Interviewer: The target is the molybdopterin synthase sulfur carrier subunit from Bacteroidota: MGSVEHKFKVLAFGMIAEKLKTSELELEGIPSTEVLKGYLFQQYPEIKDTKFSISVNRKQVKGDSPIPNEAEVALLPPFSGG

The starting binder is an antibody Fv: VH: QVQLQESGPGLVKPSETLSLTCTVSGFTSSKLAIHWVRQAPGKGLEWLGVIHTDGSTTYNTPFTSRLTISVDTSKNQFSLKLSSVTAADTAVYYCAREIAFAFYHWGQGTLVTVSS VL: EIVLTQSPDFQSVTPKEKVTITCRASQSVDDNLHWYQQKPDQSPKLLIKHATFLMSGIPSRFSGSGSGTDFTLTINSLEAEDAATYYCQQSYSTPWTFGQGTKLEIK

Where do they meet?

Designer: I label the binder's heavy and light chains HC and LC, and number each chain sequentially. HC CDR3 lies against target Glu28, Gly29 and Ile30 and the helical residues Tyr39, Gln42 and Gln43. The LC covers target Pro31, Ser32 and Val35 and hydrogen-bonds to Gln42. All structures and binding changes here are computed, not measured in the lab.

Interviewer: Take HC H105Y + LC T52R, in CDR3 and CDR2 respectively. Neither original residue has a steady target contact. Is my colleague right that this mutant binds more poorly?

Designer: No, it is predicted to bind more strongly, and becomes the current lead. HC Tyr105 grazes target Ser3 and Val4, while LC Arg52 forms a salt bridge with target Asp64. The longer side chains plausibly extend the interface, though their contributions cannot be separated.

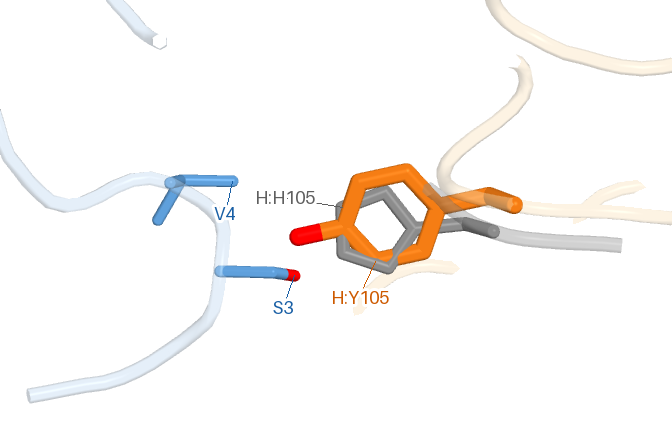
HC H105Y beside target Ser3 and Val4, with the old side chain gray, the new one orange and target residues blue. These views use one predicted model apiece and draw its polar contacts as dashes; the description keeps to bonds found in a majority of the models.

Interviewer: LC Arg52 pairs with target Asp64, and its neighbour Phe53 rests on target Pro31, Ser32 and Val35. After LC R52A + F53R, how well does the antibody bind?

Designer: Far less well, by prediction, so the lead stays. No reliable bound arrangement emerges. Removing the charge pair could hurt, as could putting a charge on a largely nonpolar patch.

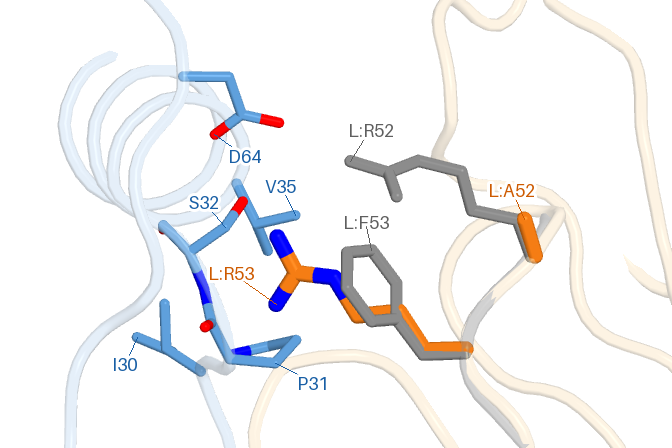
LC R52A + F53R laid onto the lead's pose, with target Ile30, Pro31, Ser32, Val35 and Asp64.

Interviewer: HC Phe101, in CDR3, sits against target Tyr39, Gln42 and Gln43. Is F101R a gain or a loss?

Designer: A large predicted loss, and it is dropped. The binder's placement becomes uncertain. Flexible, charged arginine is presumably a poor substitute for a flat ring against this helix.

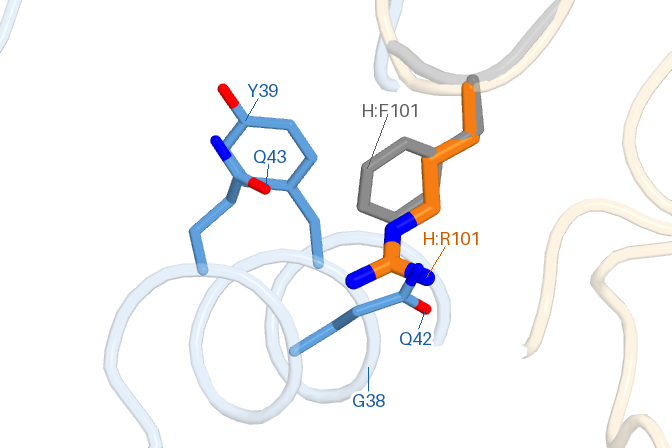
HC F101R with target Gly38, Tyr39, Gln42 and Gln43.

Interviewer: LC Ser56, in CDR2, makes no lasting target contact. Rate S56G as positive, negative or null for affinity.

Designer: Null, as modelled, so serine stays. Glycine only brushes target Glu5, suggesting a peripheral position where the hydroxyl adds little.

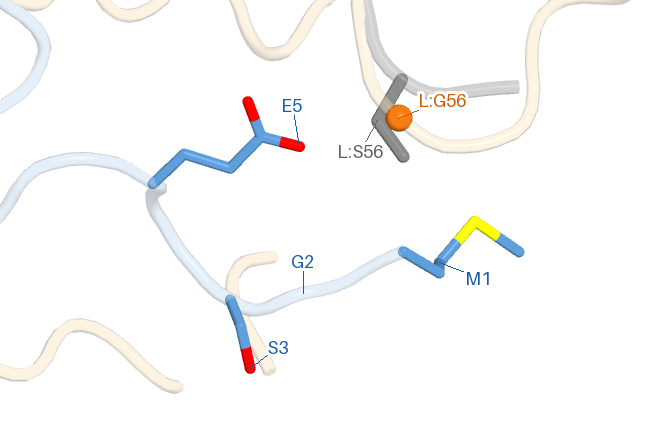
LC S56G with target Met1, Gly2, Ser3 and Glu5.

Interviewer: Would LC F53L, replacing the ring over target Pro31, Ser32 and Val35, bind better or worse than the current lead?

Designer: Far worse in the prediction, with no dependable pose, so phenylalanine remains. Leucine is also nonpolar, which suggests that this patch needs the ring's breadth and shape. Aromatic faces often stack well on proline.

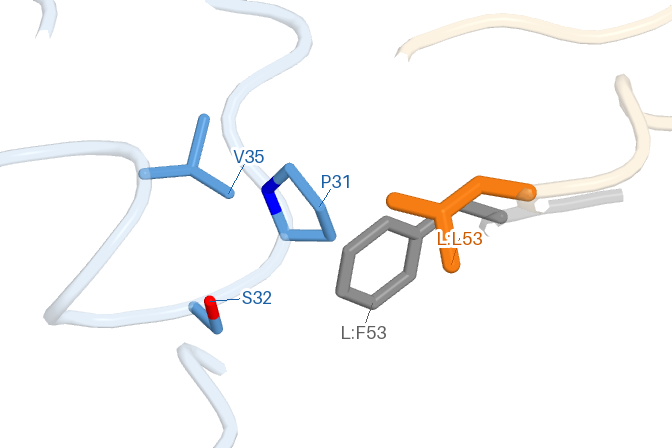
LC F53L with target Pro31, Ser32 and Val35.

Interviewer: HC F101P replaces the ring against target Tyr39, Gln42 and Gln43. Should it keep, gain or lose binding?

Designer: It is expected to lose a great deal, and is discarded. No convincing complex appears. Proline may distort the loop, but it shares a simpler explanation with arginine: the aromatic packing is gone.

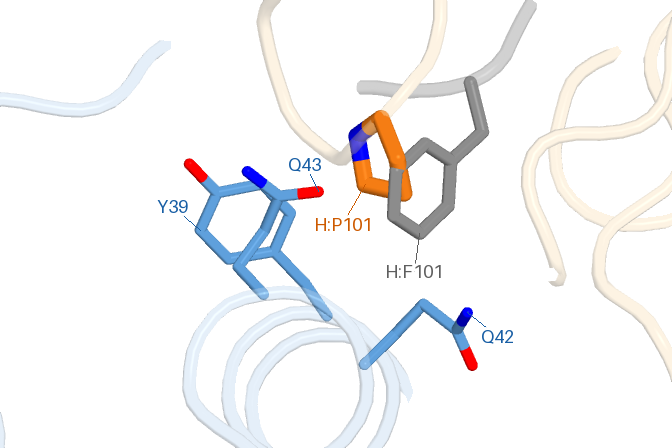
HC F101P with target Tyr39, Gln42 and Gln43.

Interviewer: HC Thr28, in CDR1, just reaches target Lys7. Does T28Y weaken binding, as my colleague thinks?

Designer: No, predicted binding is comparable, and threonine stays. Tyrosine lies against target Val4, but extra contact near the target's N-terminus apparently adds little here.

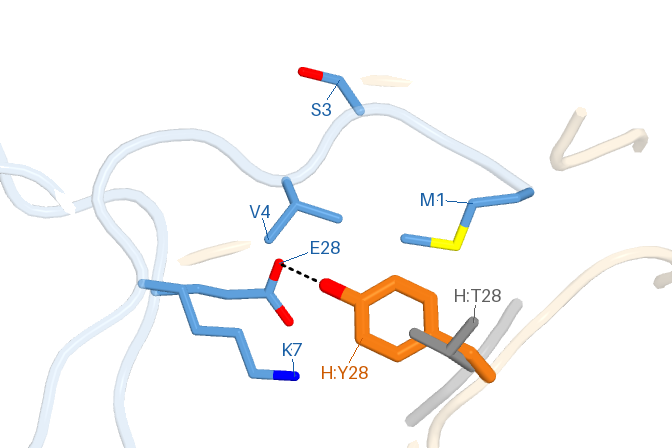
HC T28Y with target Met1, Ser3, Val4, Lys7 and Glu28.

Interviewer: LC Asp31, in CDR1, skims target Val35. How is binding after D31L?

Designer: Better than before, by prediction, and this becomes the current lead. Leucine settles against target Glu34, and LC framework residue Lys49 gains a salt bridge to target Glu5. Removing a negative charge near Glu34 may relieve repulsion while adding packing.

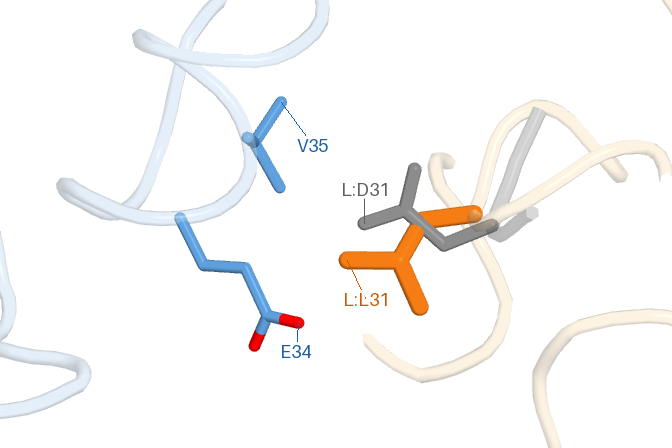
LC D31L with target Glu34 and Val35.

Interviewer: In this lead, HC Ile99 leans on target Glu28, while HC Tyr105 contacts target Gly2 and hydrogen-bonds to the Ser3 backbone. Is HC I99H + Y105L, both in CDR3, a gain or a loss?

Designer: A large computed loss, so neither is kept. HC His99 hydrogen-bonds to target Glu28, and HC Tyr104 to the target's Gly29 backbone, but HC Leu105 has no steady contact and the LC Lys49 bridge disappears. New hydrogen bonds seemingly fail to repay the lost contacts, though either mutation could be responsible.

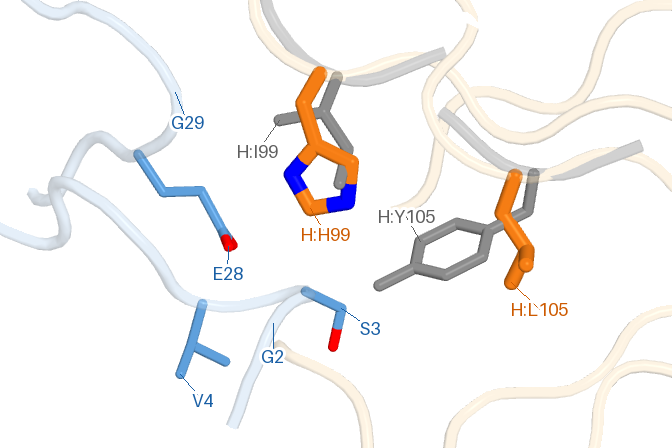
HC I99H + Y105L with target Gly2, Ser3, Val4, Glu28 and Gly29.

Interviewer: HC Tyr104, in CDR3, lightly touches target Gly29. Is Y104W positive, negative or null?

Designer: Most likely null for predicted affinity, so tyrosine stays. Tryptophan meets Gly29 more fully, while LC Lys49 loses its bridge to target Glu5. These changes may cancel, or both may be minor.

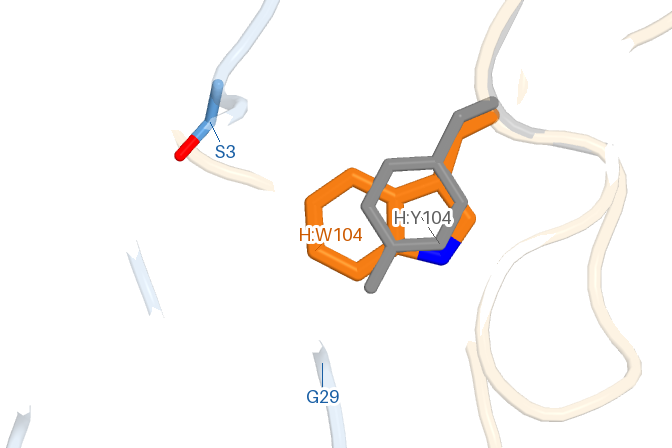
HC Y104W with target Ser3 and Gly29.

Interviewer: HC Ala100, in CDR3, now nestles against target Gly29 and Tyr39. Would A100N bind better or worse?

Designer: Much worse than the current lead, as modelled, so alanine stays. There is no trustworthy pose to inspect, but a larger, polar side chain probably fits badly in this close space.

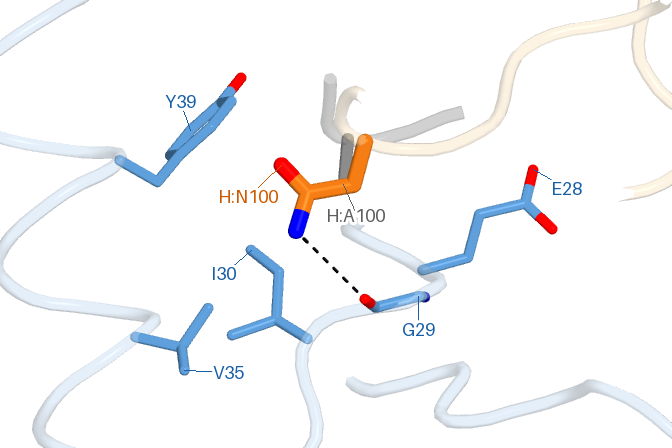
HC A100N with target Glu28, Gly29, Ile30, Val35 and Tyr39.

Interviewer: HC Y104N removes the ring that grazes target Gly29. Should it keep, gain or lose binding?

Designer: It is expected to keep it, leaving the lead unchanged. Asparagine brushes target Glu5, HC Ile99 gains contact with that same residue, and LC Lys49 hydrogen-bonds to the target's Gly29 backbone. With both tryptophan and asparagine tolerated, HC position 104 seems to contribute little.

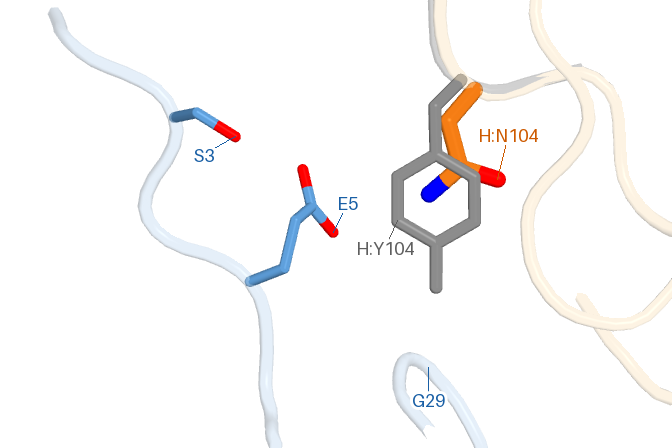
HC Y104N with target Ser3, Glu5 and Gly29.

Interviewer: Consider LC F53L with LC Leu31 now present. Phenylalanine still covers target Pro31, Ser32 and Val35. Is my colleague right to expect poorer binding?

Designer: Yes, predicted binding is far poorer, and the lead stands. Again the pose is unresolved, so the improvement in LC CDR1 apparently cannot make up for this ring.

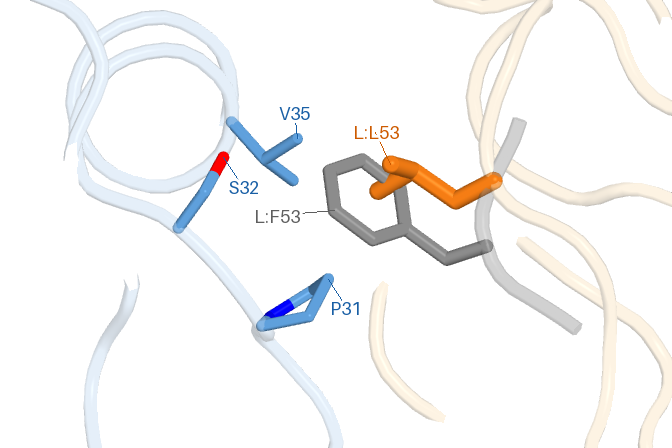
LC F53L beside target Pro31, Ser32 and Val35.

Interviewer: LC Asn32, in CDR1, hydrogen-bonds to target Gln42. How well does the N32Q mutant bind?

Designer: About as well as before, by prediction, and asparagine stays. Glutamine only skims target Gly38, Tyr39 and Gln42, and the LC Lys49 bridge is lost. The hydrogen bond seems dispensable, perhaps because LC CDR3 also holds Gln42.

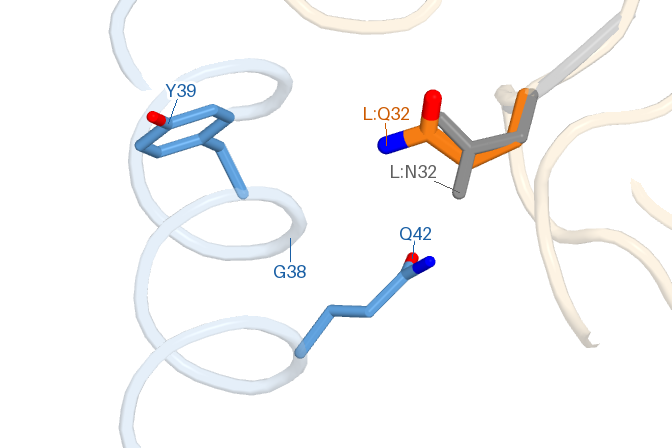
LC N32Q with target Gly38, Tyr39 and Gln42.

Interviewer: LC Ser91, in CDR3, hydrogen-bonds through its backbone to target Gln42. Is S91N a gain or a loss?

Designer: A predicted loss, so it is dropped. The backbone bond survives and LC His50 gains contact with target Pro31, so the contacts don't explain it. A small side chain may suit the loop better.

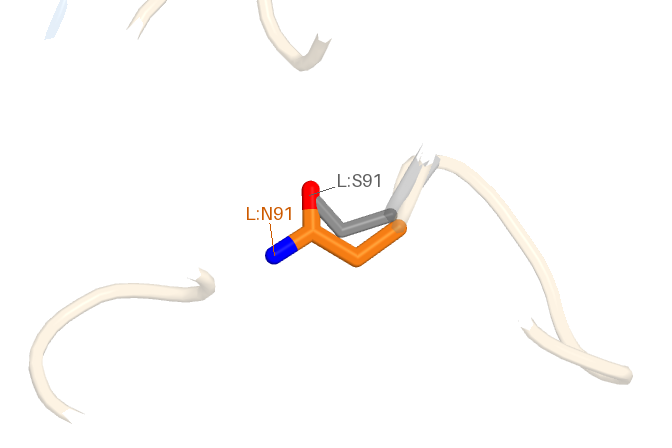
LC S91N, with no target residue close enough to draw.

Interviewer: Neighbouring LC Tyr92 also bonds to target Gln42 through its backbone. Rate Y92R as positive, negative or null.

Designer: Positive for predicted affinity, and it becomes the current lead. The backbone bond persists, but arginine sits near the similarly charged target Lys48, and LC Lys49 loses its bridge to target Glu5. These contacts leave the gain unexplained.

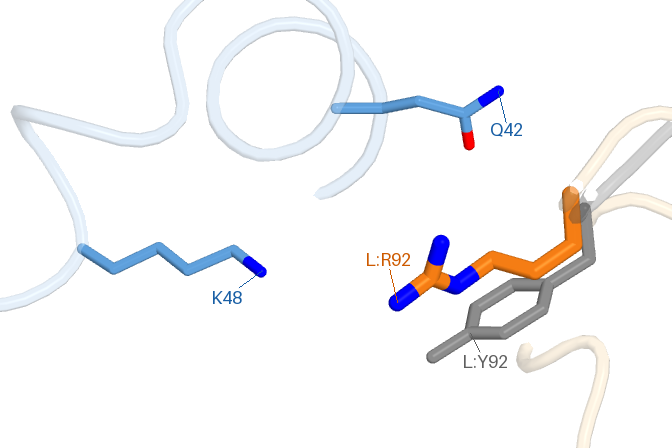
LC Y92R with target Gln42 and Lys48.

Interviewer: HC Gly26, in CDR1, grazes target Gly2 and Ser3, and LC Ser91 has its backbone bond to target Gln42. Would HC G26M + LC S91D bind better or worse?

Designer: Worse, as computed, so neither is kept. Methionine finds no steady contact, while aspartate keeps the backbone bond. LC Lys49 gains bonds to target Glu5 and His6, and LC His50 meets target Pro31, but LC Phe53 leaves target Val35 and LC Arg92 loses its bond to target Gln42. The LC may shift unfavorably. That would fit S91N, although the methionine cannot be cleared.

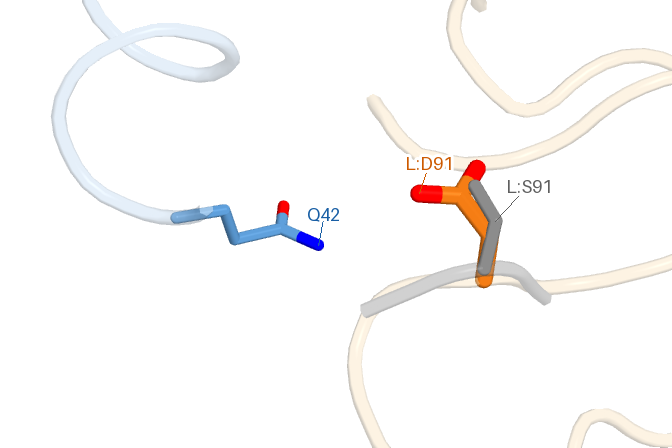
LC S91D with target Gln42.

Interviewer: HC Ala100 now rests on target Gly29 and Ile30, and HC Tyr104 brushes Gly29. Should HC A100V + Y104N keep, gain or lose binding?

Designer: It is expected to lose heavily, so the lead stands. Valine contacts target Gly29, Ile30 and Tyr39, while asparagine has no steady partner. HC Phe101 loses target Gln43, and LC Lys49 loses target Pro31. Since Y104N alone is neutral in the previous lead, valine is the likelier cause, perhaps wedging the surfaces apart.

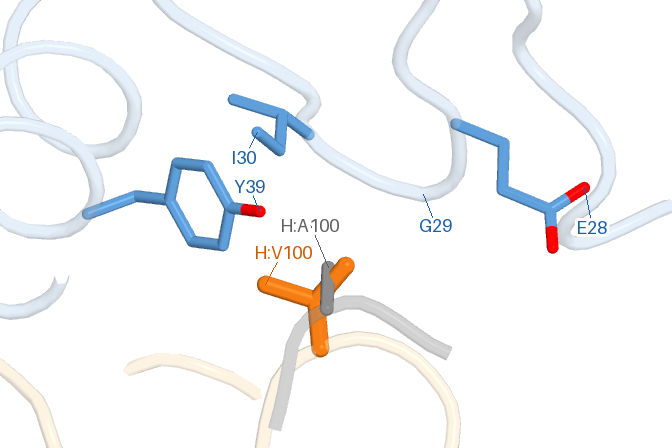
HC A100V with target Glu28, Gly29, Ile30 and Tyr39.

Interviewer: Which design is best overall?

Designer: The one carrying HC H105Y and LC D31L + T52R + Y92R, predicted to bind far better than the start, with a confidently modelled interface. Its sequence is: VH: QVQLQESGPGLVKPSETLSLTCTVSGFTSSKLAIHWVRQAPGKGLEWLGVIHTDGSTTYNTPFTSRLTISVDTSKNQFSLKLSSVTAADTAVYYCAREIAFAFYYWGQGTLVTVSS VL: EIVLTQSPDFQSVTPKEKVTITCRASQSVDLNLHWYQQKPDQSPKLLIKHARFLMSGIPSRFSGSGSGTDFTLTINSLEAEDAATYYCQQSRSTPWTFGQGTKLEIK

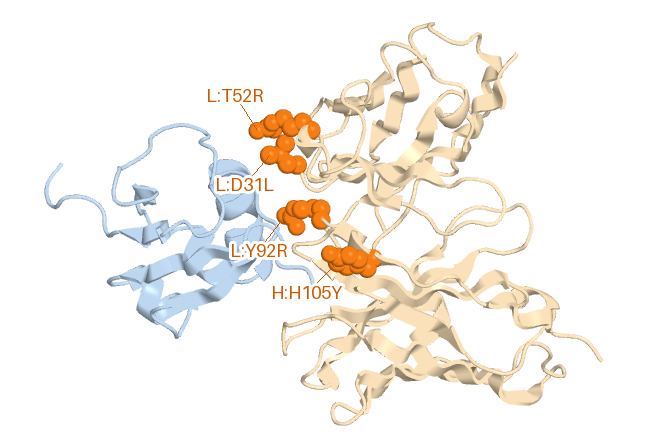
The final complex, with the target pale blue, the binder pale orange and side chains that differ from the start as orange spheres.

Interviewer: What does this target want from a binder?

Designer: The predictions favor two aromatic anchors: HC Phe101 against target Tyr39, Gln42 and Gln43, and LC Phe53 over target Pro31, Ser32 and Val35. They favor a small alanine at HC 100, close to where HC Arg97 and Ile99 engage target Glu28, and serine at LC 91, whose backbone holds target Gln42.

Around that core, the best design pairs LC Arg52 with target Glu34 and Asp64, has leucine rather than an acid at LC 31, and hydrogen-bonds HC Tyr105 to target Ser3. Arginine is favored at LC 92 for unclear reasons. HC 28 and 104 and LC 32 and 56 tolerate the substitutions tried. The predictions argue against replacing either anchor ring, enlarging HC 100 or LC 91, or assuming that an added contact means tighter binding.